Biochemist: The target is a VOC family protein from Cellulomonadaceae.

Its sequence is: MASPTVGFWELRVTDAETAAAFYTRVLGLVATPWEDQVLLSTPDGAPVGAIEQVAEAPPPDGFFRPTFDSDDLEADLAAVEAAGGTVTLPRSLISEEYGWWAAVTDPFGNRLQLSTSNPARDA

The starting minibinder is: RRQSYFWAIVNLPGKSGRIAPWVLVMDEEGNFLLVEVPSDDGELTPKDLKEAFETFRAWRAAQ

Predicted structure:
Amino acid sequence: MASPTVGFWELRVTDAETAAAFYTRVLGLVATPWEDQVLLSTPDGAPVGAIEQVAEAPPPDGFFRPTFDSDDLEADLAAVEAAGGTVTLPRSLISEEYGWWAAVTDPFGNRLQLSTSNPARDA
Amino acid sequence: RRQSYFWAIVNLPGKSGRIAPWVLVMDEEGNFLLVEVPSDDGELTPKDLKEAFETFRAWRAAQ
Repeated sequence: MASPTVGFWELRVTDAETAAAFYTRVLGLVATPWEDQVLLSTPDGAPVGAIEQVAEAPPPDGFFRPTFDSDDLEADLAAVEAAGGTVTLPRSLISEEYGWWAAVTDPFGNRLQLSTSNPARDA
Repeated sequence: RRQSYFWAIVNLPGKSGRIAPWVLVMDEEGNFLLVEVPSDDGELTPKDLKEAFETFRAWRAAQ
């Protein structure tokens, strides 16, 4: 039996344009209009999720804080801050086996993590 | 290269019944463990995450 995987992710925010700009810049996704929402896809066109604009957003410390893979953690952290987010915890070791992680918030205060198996590049 | 495991933080009731952060770790076979992090403000330190992964690794080795 194959393990379940994340098939589609939904985000509800008070400003869909700001959210689209953040997630496309930070995660390398492509945003397109879709049924009164914004569809997020990989550059290859695979759907990943959707952004729905709402009048009242859910609490930022909701049920799930997703972790996304990062090939160049420091570049992605710089992109987070350039796109209006905040790096709340910079590169930190998990272990030799499991690699490194960082914690950030988007411009709405939603928490997420980045993780990588790639060591830091030279400064 | 993609990591061979998946992980996230999930807010669920802890031992006290209050909502607490848990680290979910899952391997490619779908084996997973939820590890409660005792945190007053929902923040995880690097030590917390390291310990959660060590707990997962020990649990997997005992399977």

Structural biologist: All structures and outcomes here are computed predictions about the interface, not measurements.

Biochemist: For the first trial, tell me if mutating the binder's Arg2 to His compromises predicted binding.

Structural biologist: It doesn't; predicted binding strengthens, and this becomes the baseline. In this loop, arginine grazes target Asp69, whereas histidine grazes target Glu97. Binder Met26 gains contact with target Thr5, and binder Leu12 leaves target Phe63. None of this clearly explains the gain.

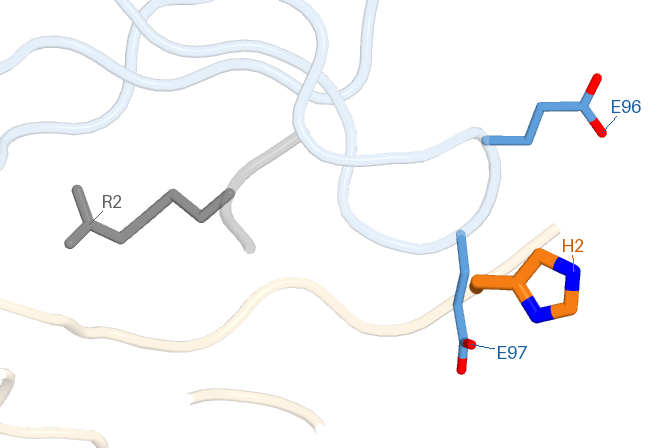
Arg2 to His near target Glu96 and Glu97, with the old binder overlaid on the new pose, the old side chain gray, the new orange and target residues blue. In every panel, a dashed line is a polar contact in that particular model; the text counts only contacts that most of the models share.

Biochemist: Would Phe53 to Ile strengthen the binder's grip?

Structural biologist: No, the modelled grip weakens, so Phe53 stays. From the binder's helix, its ring rests against target Ile94 and Tyr98. Isoleucine keeps only the Tyr98 contact, so it is probably too short to span this hydrophobic patch.

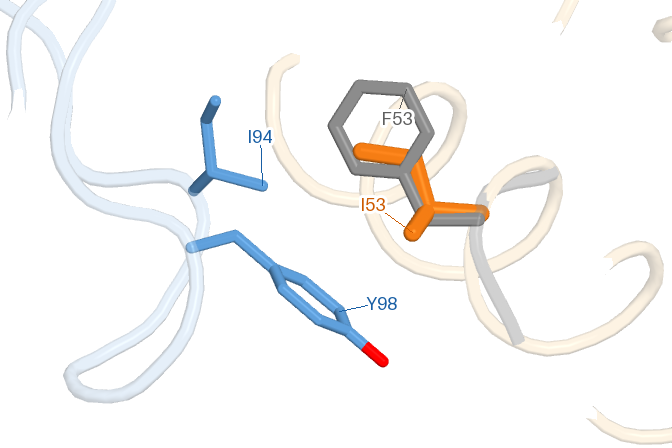
Phe53 to Ile, with target Ile94 and Tyr98.

Biochemist: Is Glu43 to Arg with Leu49 to Thr better, worse or the same as the baseline?

Structural biologist: Far worse in the prediction, and neither is kept. In the baseline, loop residue Glu43 forms a salt bridge with target Arg111, and helix residue Leu49 nestles against target Ile94 and Trp101. The variant cannot be placed reliably. Charge repulsion and lost hydrophobic packing are both plausible causes.

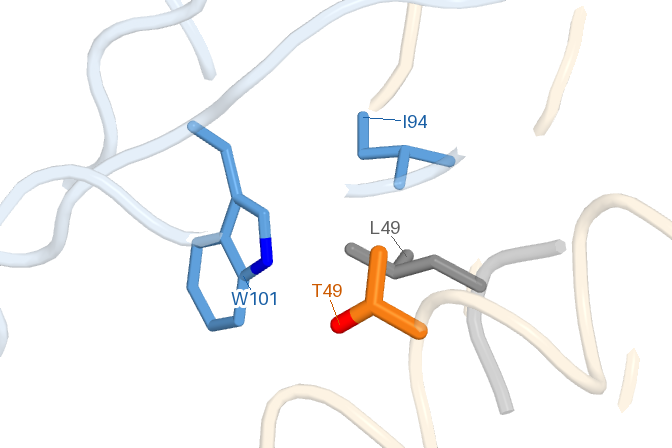
Leu49 to Thr, with target Ile94 and Trp101.

Biochemist: Rate Pro46 to Ser as positive, negative or null for predicted affinity.

Structural biologist: Positive, most likely, and it joins the baseline. Proline in this helix position only skims target Ser92, Leu93, Ile94 and Trp101. Serine hydrogen-bonds to the Leu93 backbone and to Trp101, while binder Leu44 also settles against Trp101. A small hydroxyl seems to suit polar groups that proline cannot satisfy.

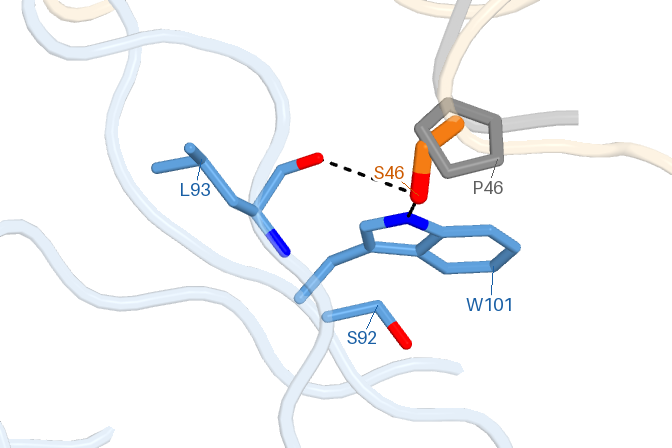
Pro46 to Ser, with target Ser92, Leu93 and Trp101.

Biochemist: Does Arg1 to Ser with Glu54 to Asp make the binder stick better?

Structural biologist: Yes, predicted binding improves, and both carry forward. At the binder's tip, arginine only brushes target Ser117, while serine hydrogen-bonds with target Asp69, Asp71 and Ser117. On the helix, the shorter Asp54 keeps glutamate's hydrogen bond and packing with target Tyr98, without crowding the negative target Glu97 in this model. Either mutation could be responsible.

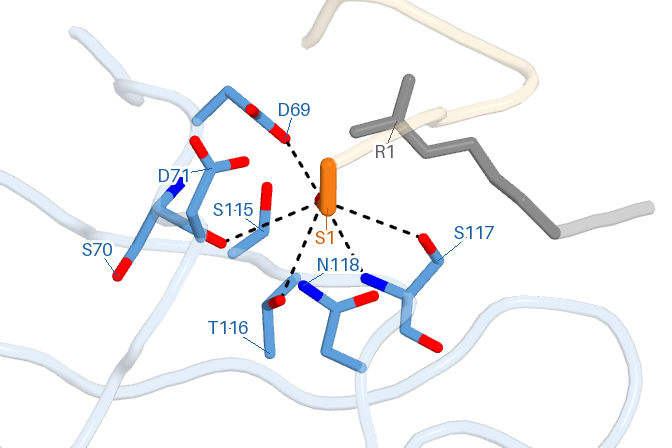
Arg1 to Ser, with the old binder overlaid on the new pose, near target Asp69, Asp71 and Ser117.

Biochemist: Assume Leu44 to Val is introduced. Is binding predicted to drop?

Structural biologist: No, it's predicted to stay level, and the baseline keeps leucine. Either loop residue only grazes target Trp101 here, so shortening the side chain probably sacrifices little.

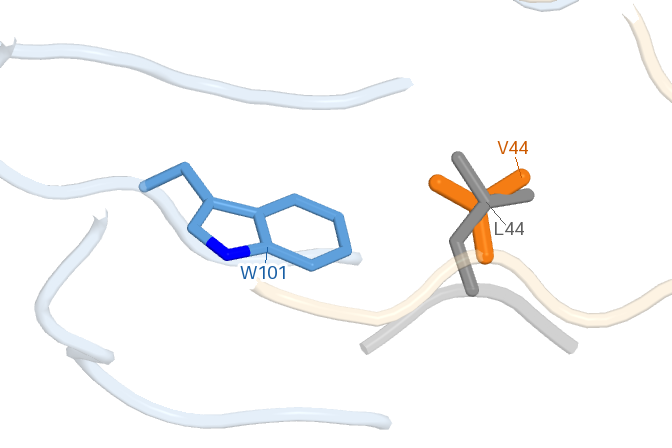
Leu44 to Val, with target Trp101.

Biochemist: Tell me if His2 to Ser compromises binding.

Structural biologist: No, predicted binding is about unchanged, and His2 stays. Its backbone hydrogen bond to target Ser117 gives way to a faint contact with target Glu97. Binder Ser1 releases target Asp69 and Asp71, but binder Gln3 picks up target Glu97 and Tyr98, which may compensate.

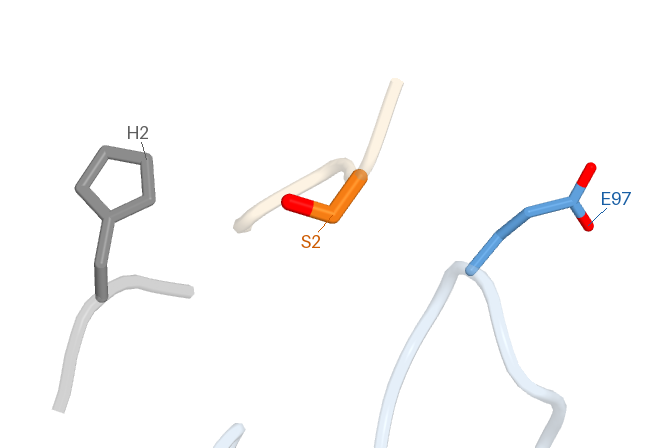
His2 to Ser, with the old binder overlaid on the new pose, near target Glu97.

Biochemist: Would Met26 to Thr with Gly30 to Gln strengthen the grip?

Structural biologist: No, computed binding stays roughly where it was, and neither is adopted. On the binder's second strand, threonine gives up methionine's packing with target Thr5 and just reaches target Pro4. On the third, glutamine turns a glancing contact with target Ser3 into packing and a backbone hydrogen bond. Loss and gain may cancel.

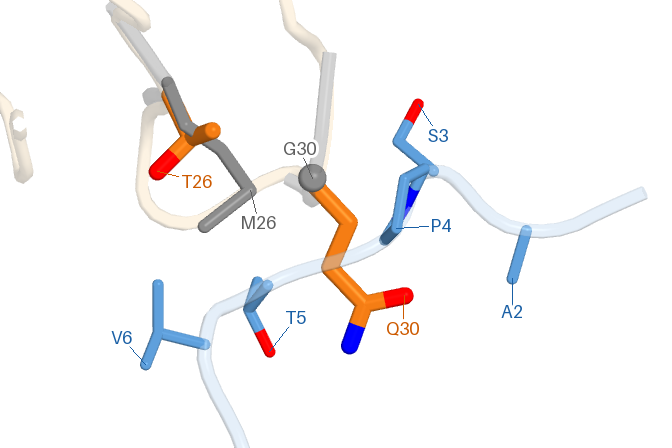
Met26 to Thr and Gly30 to Gln, with target Ala2 through Val6.

Biochemist: Is Gln3 to Val with Ile9 to Glu better, worse or the same?

Structural biologist: About the same by prediction, so the baseline holds. Loop position 3 trades target Ser115 and Thr116 for Glu97 and Tyr98. On the binder's first strand, Glu9 retains isoleucine's backbone pairing and packing with target Arg65, loses target Gln113, and adds a salt bridge to Arg65. Both look like exchanges of comparable contacts.

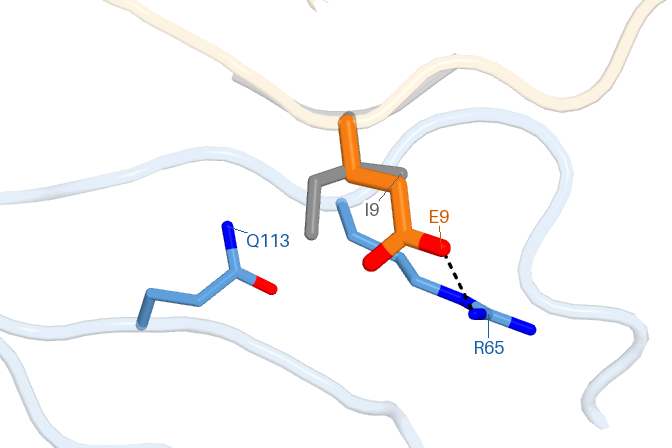
Ile9 to Glu, with target Arg65 and Gln113.

Biochemist: Rate Gln3 to Ile, Tyr5 to Val and Asn11 to Asp together for predicted affinity.

Structural biologist: Null, most likely, and none is kept. In the binder's loop, position 3 lets go of target Ser115 and Thr116, and position 5 of target Tyr98. Strand position 11 still pairs with target Phe63, and its hydrogen bond to target Arg65 becomes a salt bridge, perhaps offsetting those losses.

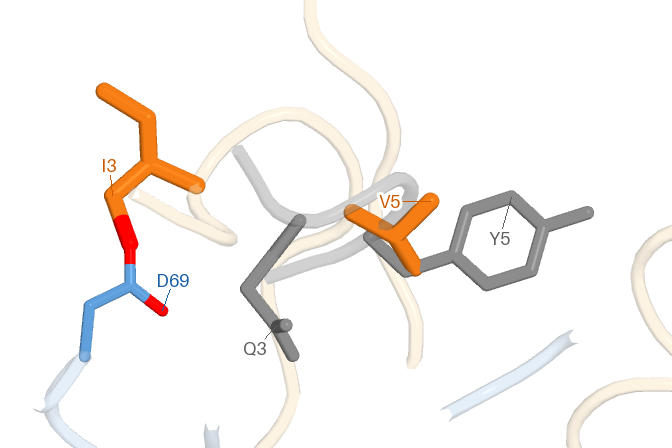
Gln3 to Ile and Tyr5 to Val, with the old binder overlaid on the new pose, near target Asp69.

Biochemist: Does Ile9 to Tyr make the binder stick better?

Structural biologist: No, predicted binding is worse, so Ile9 stays. Tyrosine preserves the backbone pairing and packing with target Arg65 but loses target Gln113. Glutamate loses that contact too, yet offers a salt bridge in return. The bulky, neutral ring may lack such compensation.

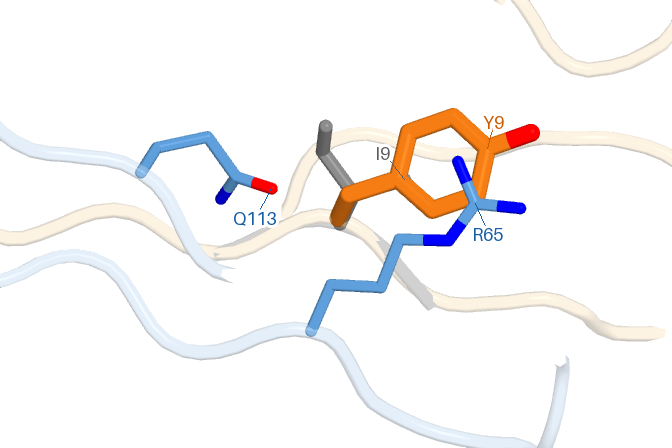
Ile9 to Tyr, with target Arg65 and Gln113.

Biochemist: Assume a trial combines Ile9 to Met, Asn11 to Glu and Phe53 to Gln. Is binding predicted to drop?

Structural biologist: Yes, it's predicted to drop sharply, and the baseline stands. There, Ile9 and Asn11 pair with target Arg65 and Phe63, while Phe53 covers target Ile94 and Tyr98. No dependable bound arrangement emerges for the variant. Disturbing strand and helix together may be too much, but no single mutation can be blamed.

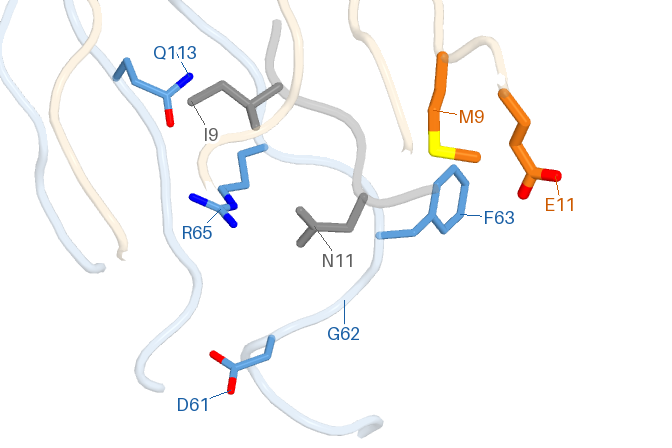
Ile9 to Met and Asn11 to Glu, overlaid on the earlier pose, near target Phe63, Arg65 and Gln113.

Biochemist: Tell me if Ser1 to Asn, Lys50 to Ile and Phe53 to Tyr together compromise binding.

Structural biologist: Yes, predicted binding is badly compromised, and all are dropped. Asn1 holds none of serine's bonds to target Asp69, Asp71 and Ser117. On the helix, position 50 keeps target Ser95 but shifts from target Tyr98 to Ile94, while Tyr53 keeps Tyr98 and loses Ile94. Both the loosened tip and the altered helix packing may contribute.

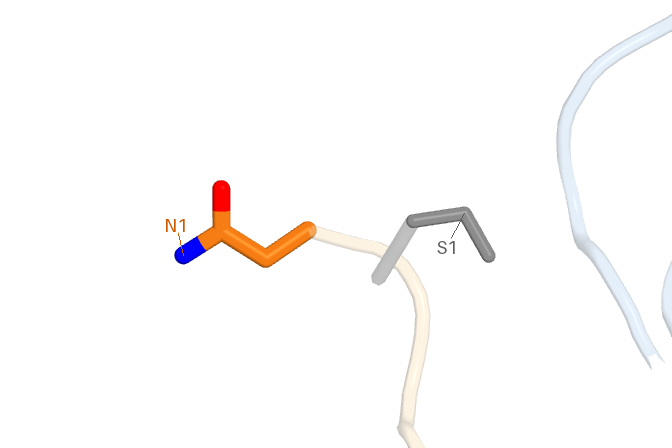
Ser1 to Asn, with the old binder overlaid on the new pose and no target residue close enough to draw.

Biochemist: Would Asp54 to Trp strengthen the grip?

Structural biologist: No, the modelled grip is far weaker, so Asp54 stays. Aspartate lies against target Tyr98 and hydrogen-bonds to it, whereas the variant's position on the target is uncertain. A large indole may not fit at a helix site that accommodates aspartate or glutamate.

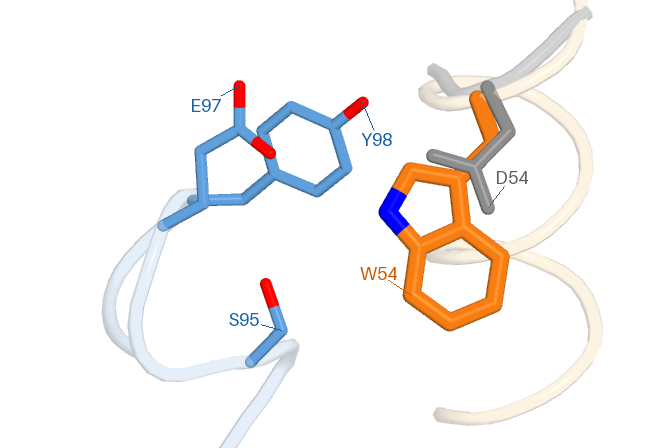
Asp54 to Trp, overlaid on the earlier pose, near target Ser95, Glu97 and Tyr98.

Biochemist: Is Ser1 to Arg with Phe53 to Tyr better, worse or the same?

Structural biologist: Worse, as modelled, and neither is retained. Arg1 loses serine's hydrogen bonds and finds no lasting partner. Tyr53 again contacts target Tyr98 without Ile94, suggesting that its added hydroxyl suits this patch poorly, though the trial doesn't separate the mutations.

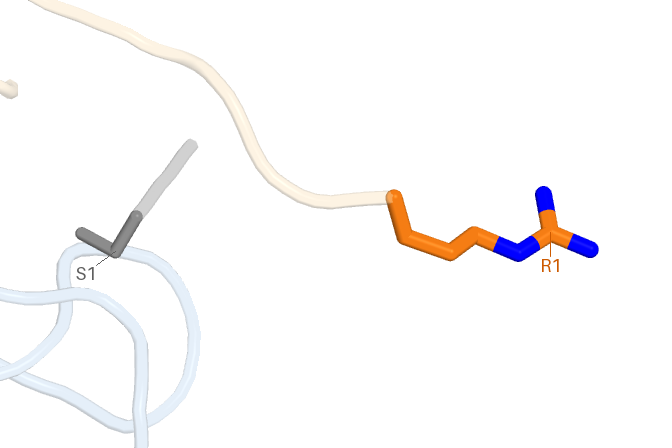
Ser1 to Arg, with the old binder overlaid on the new pose and no target residue near enough to show.

Biochemist: Rate Phe32 to Lys as positive, negative or null for predicted affinity.

Structural biologist: Positive, most likely, and it enters the baseline. Neither residue at this third-strand position makes a stable target contact, so direct contacts don't explain the gain. Elsewhere, binder Gln3 engages target Glu97 and Tyr98, while binder Ser1 releases target Asp69 and Asp71.

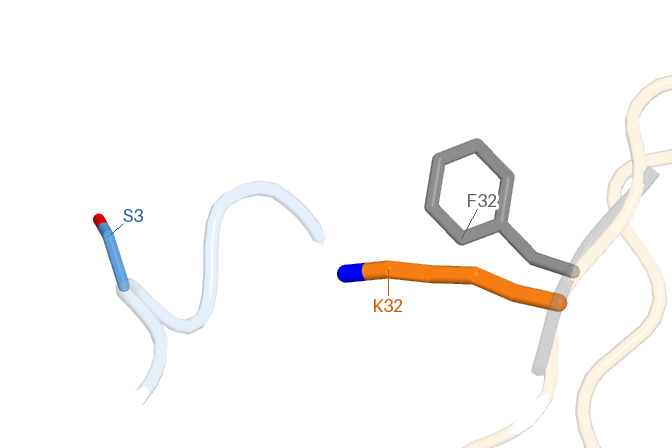
Phe32 to Lys, with target Ser3.

Biochemist: Does Ser1 to His make the binder stick better?

Structural biologist: No, it makes predicted binding worse, and Ser1 stays. Serine in this baseline only brushes target Glu97, as does histidine. Binder Leu24 loses its packing with target Val6, but the contacts at the tip offer no explanation.

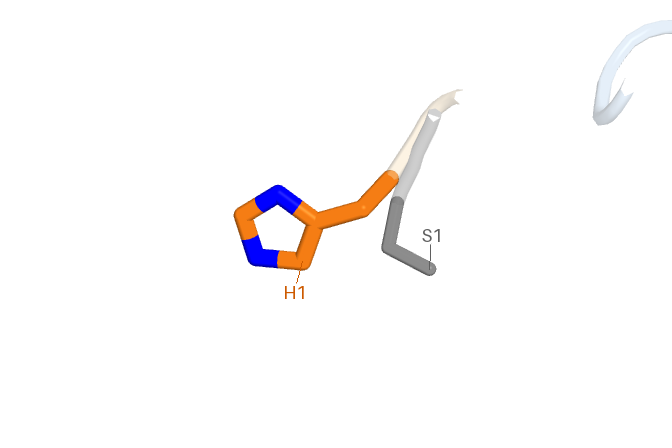
Ser1 to His, with no target residue close enough to draw.

Biochemist: Assume His2 to Arg, Asn11 to Glu and Lys50 to Gln are introduced. Is binding predicted to drop?

Structural biologist: No, it's predicted to rise, and all are kept. Glu11 maintains the strand pairing with target Phe63 and replaces a hydrogen bond to target Arg65 with a salt bridge. Gln50 lies against target Ser95 and Tyr98, as lysine does. Arg2 swaps histidine's bond to the target Glu97 backbone and packing with target Ser117 for a backbone hydrogen bond to Ser117. The salt bridge is a plausible contributor, but its effect isn't isolated.

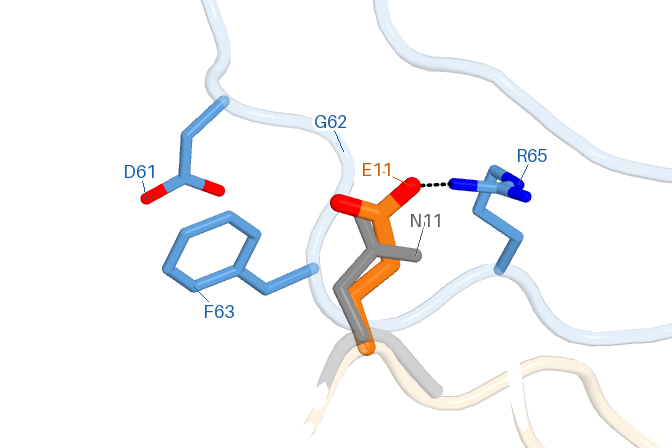
Asn11 to Glu, with target Asp61, Gly62, Phe63 and Arg65.

Biochemist: Which design ranks best overall?

Structural biologist: That last variant, which is predicted to bind far better than the start. It carries Arg1 to Ser, Asn11 to Glu, Phe32 to Lys, Pro46 to Ser, Lys50 to Gln and Glu54 to Asp, with position 2 back to arginine.

Its sequence is: SRQSYFWAIVELPGKSGRIAPWVLVMDEEGNKLLVEVPSDDGELTSKDLQEAFDTFRAWRAAQ

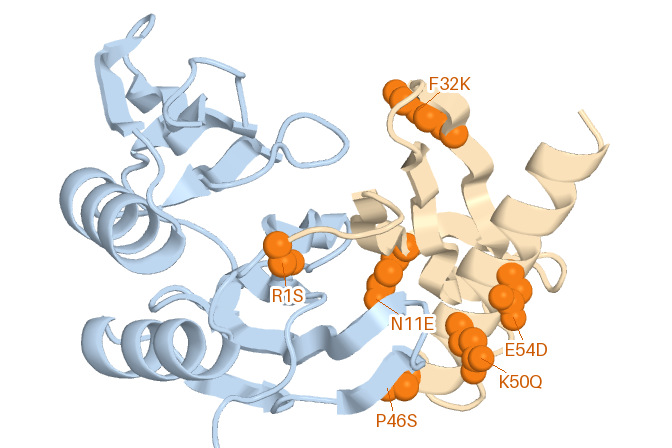
The final complex, with the target pale blue, the binder pale orange and side chains that differ from the start as orange spheres.

Biochemist: What does this target want from a binder?

Structural biologist: The predictions favor a binder strand, Trp7 through Glu11, whose backbone hydrogen-bonds to target Phe63, Arg65 and Thr67. Binder Trp7 and Ile9 supply hydrophobic packing, and an acidic residue at position 11 complements target Arg65, though that alone may not improve the design.

They also favor a helix with hydrophobic Leu49 and Phe53 over target Ile94, Tyr98 and Trp101. Around it belong a small hydroxyl at binder position 46, a compact polar residue at 54, and the charges of Glu43 and Arg57, facing target Arg111 and Glu97. Serine is preferred at binder position 1, although its contacts vary, and lysine at 32, for unclear reasons.

The predictions argue against tyrosine at binder position 9, tryptophan at 54, histidine at 1, replacing Phe53, and reversing the charge at 43 while making 49 small and polar.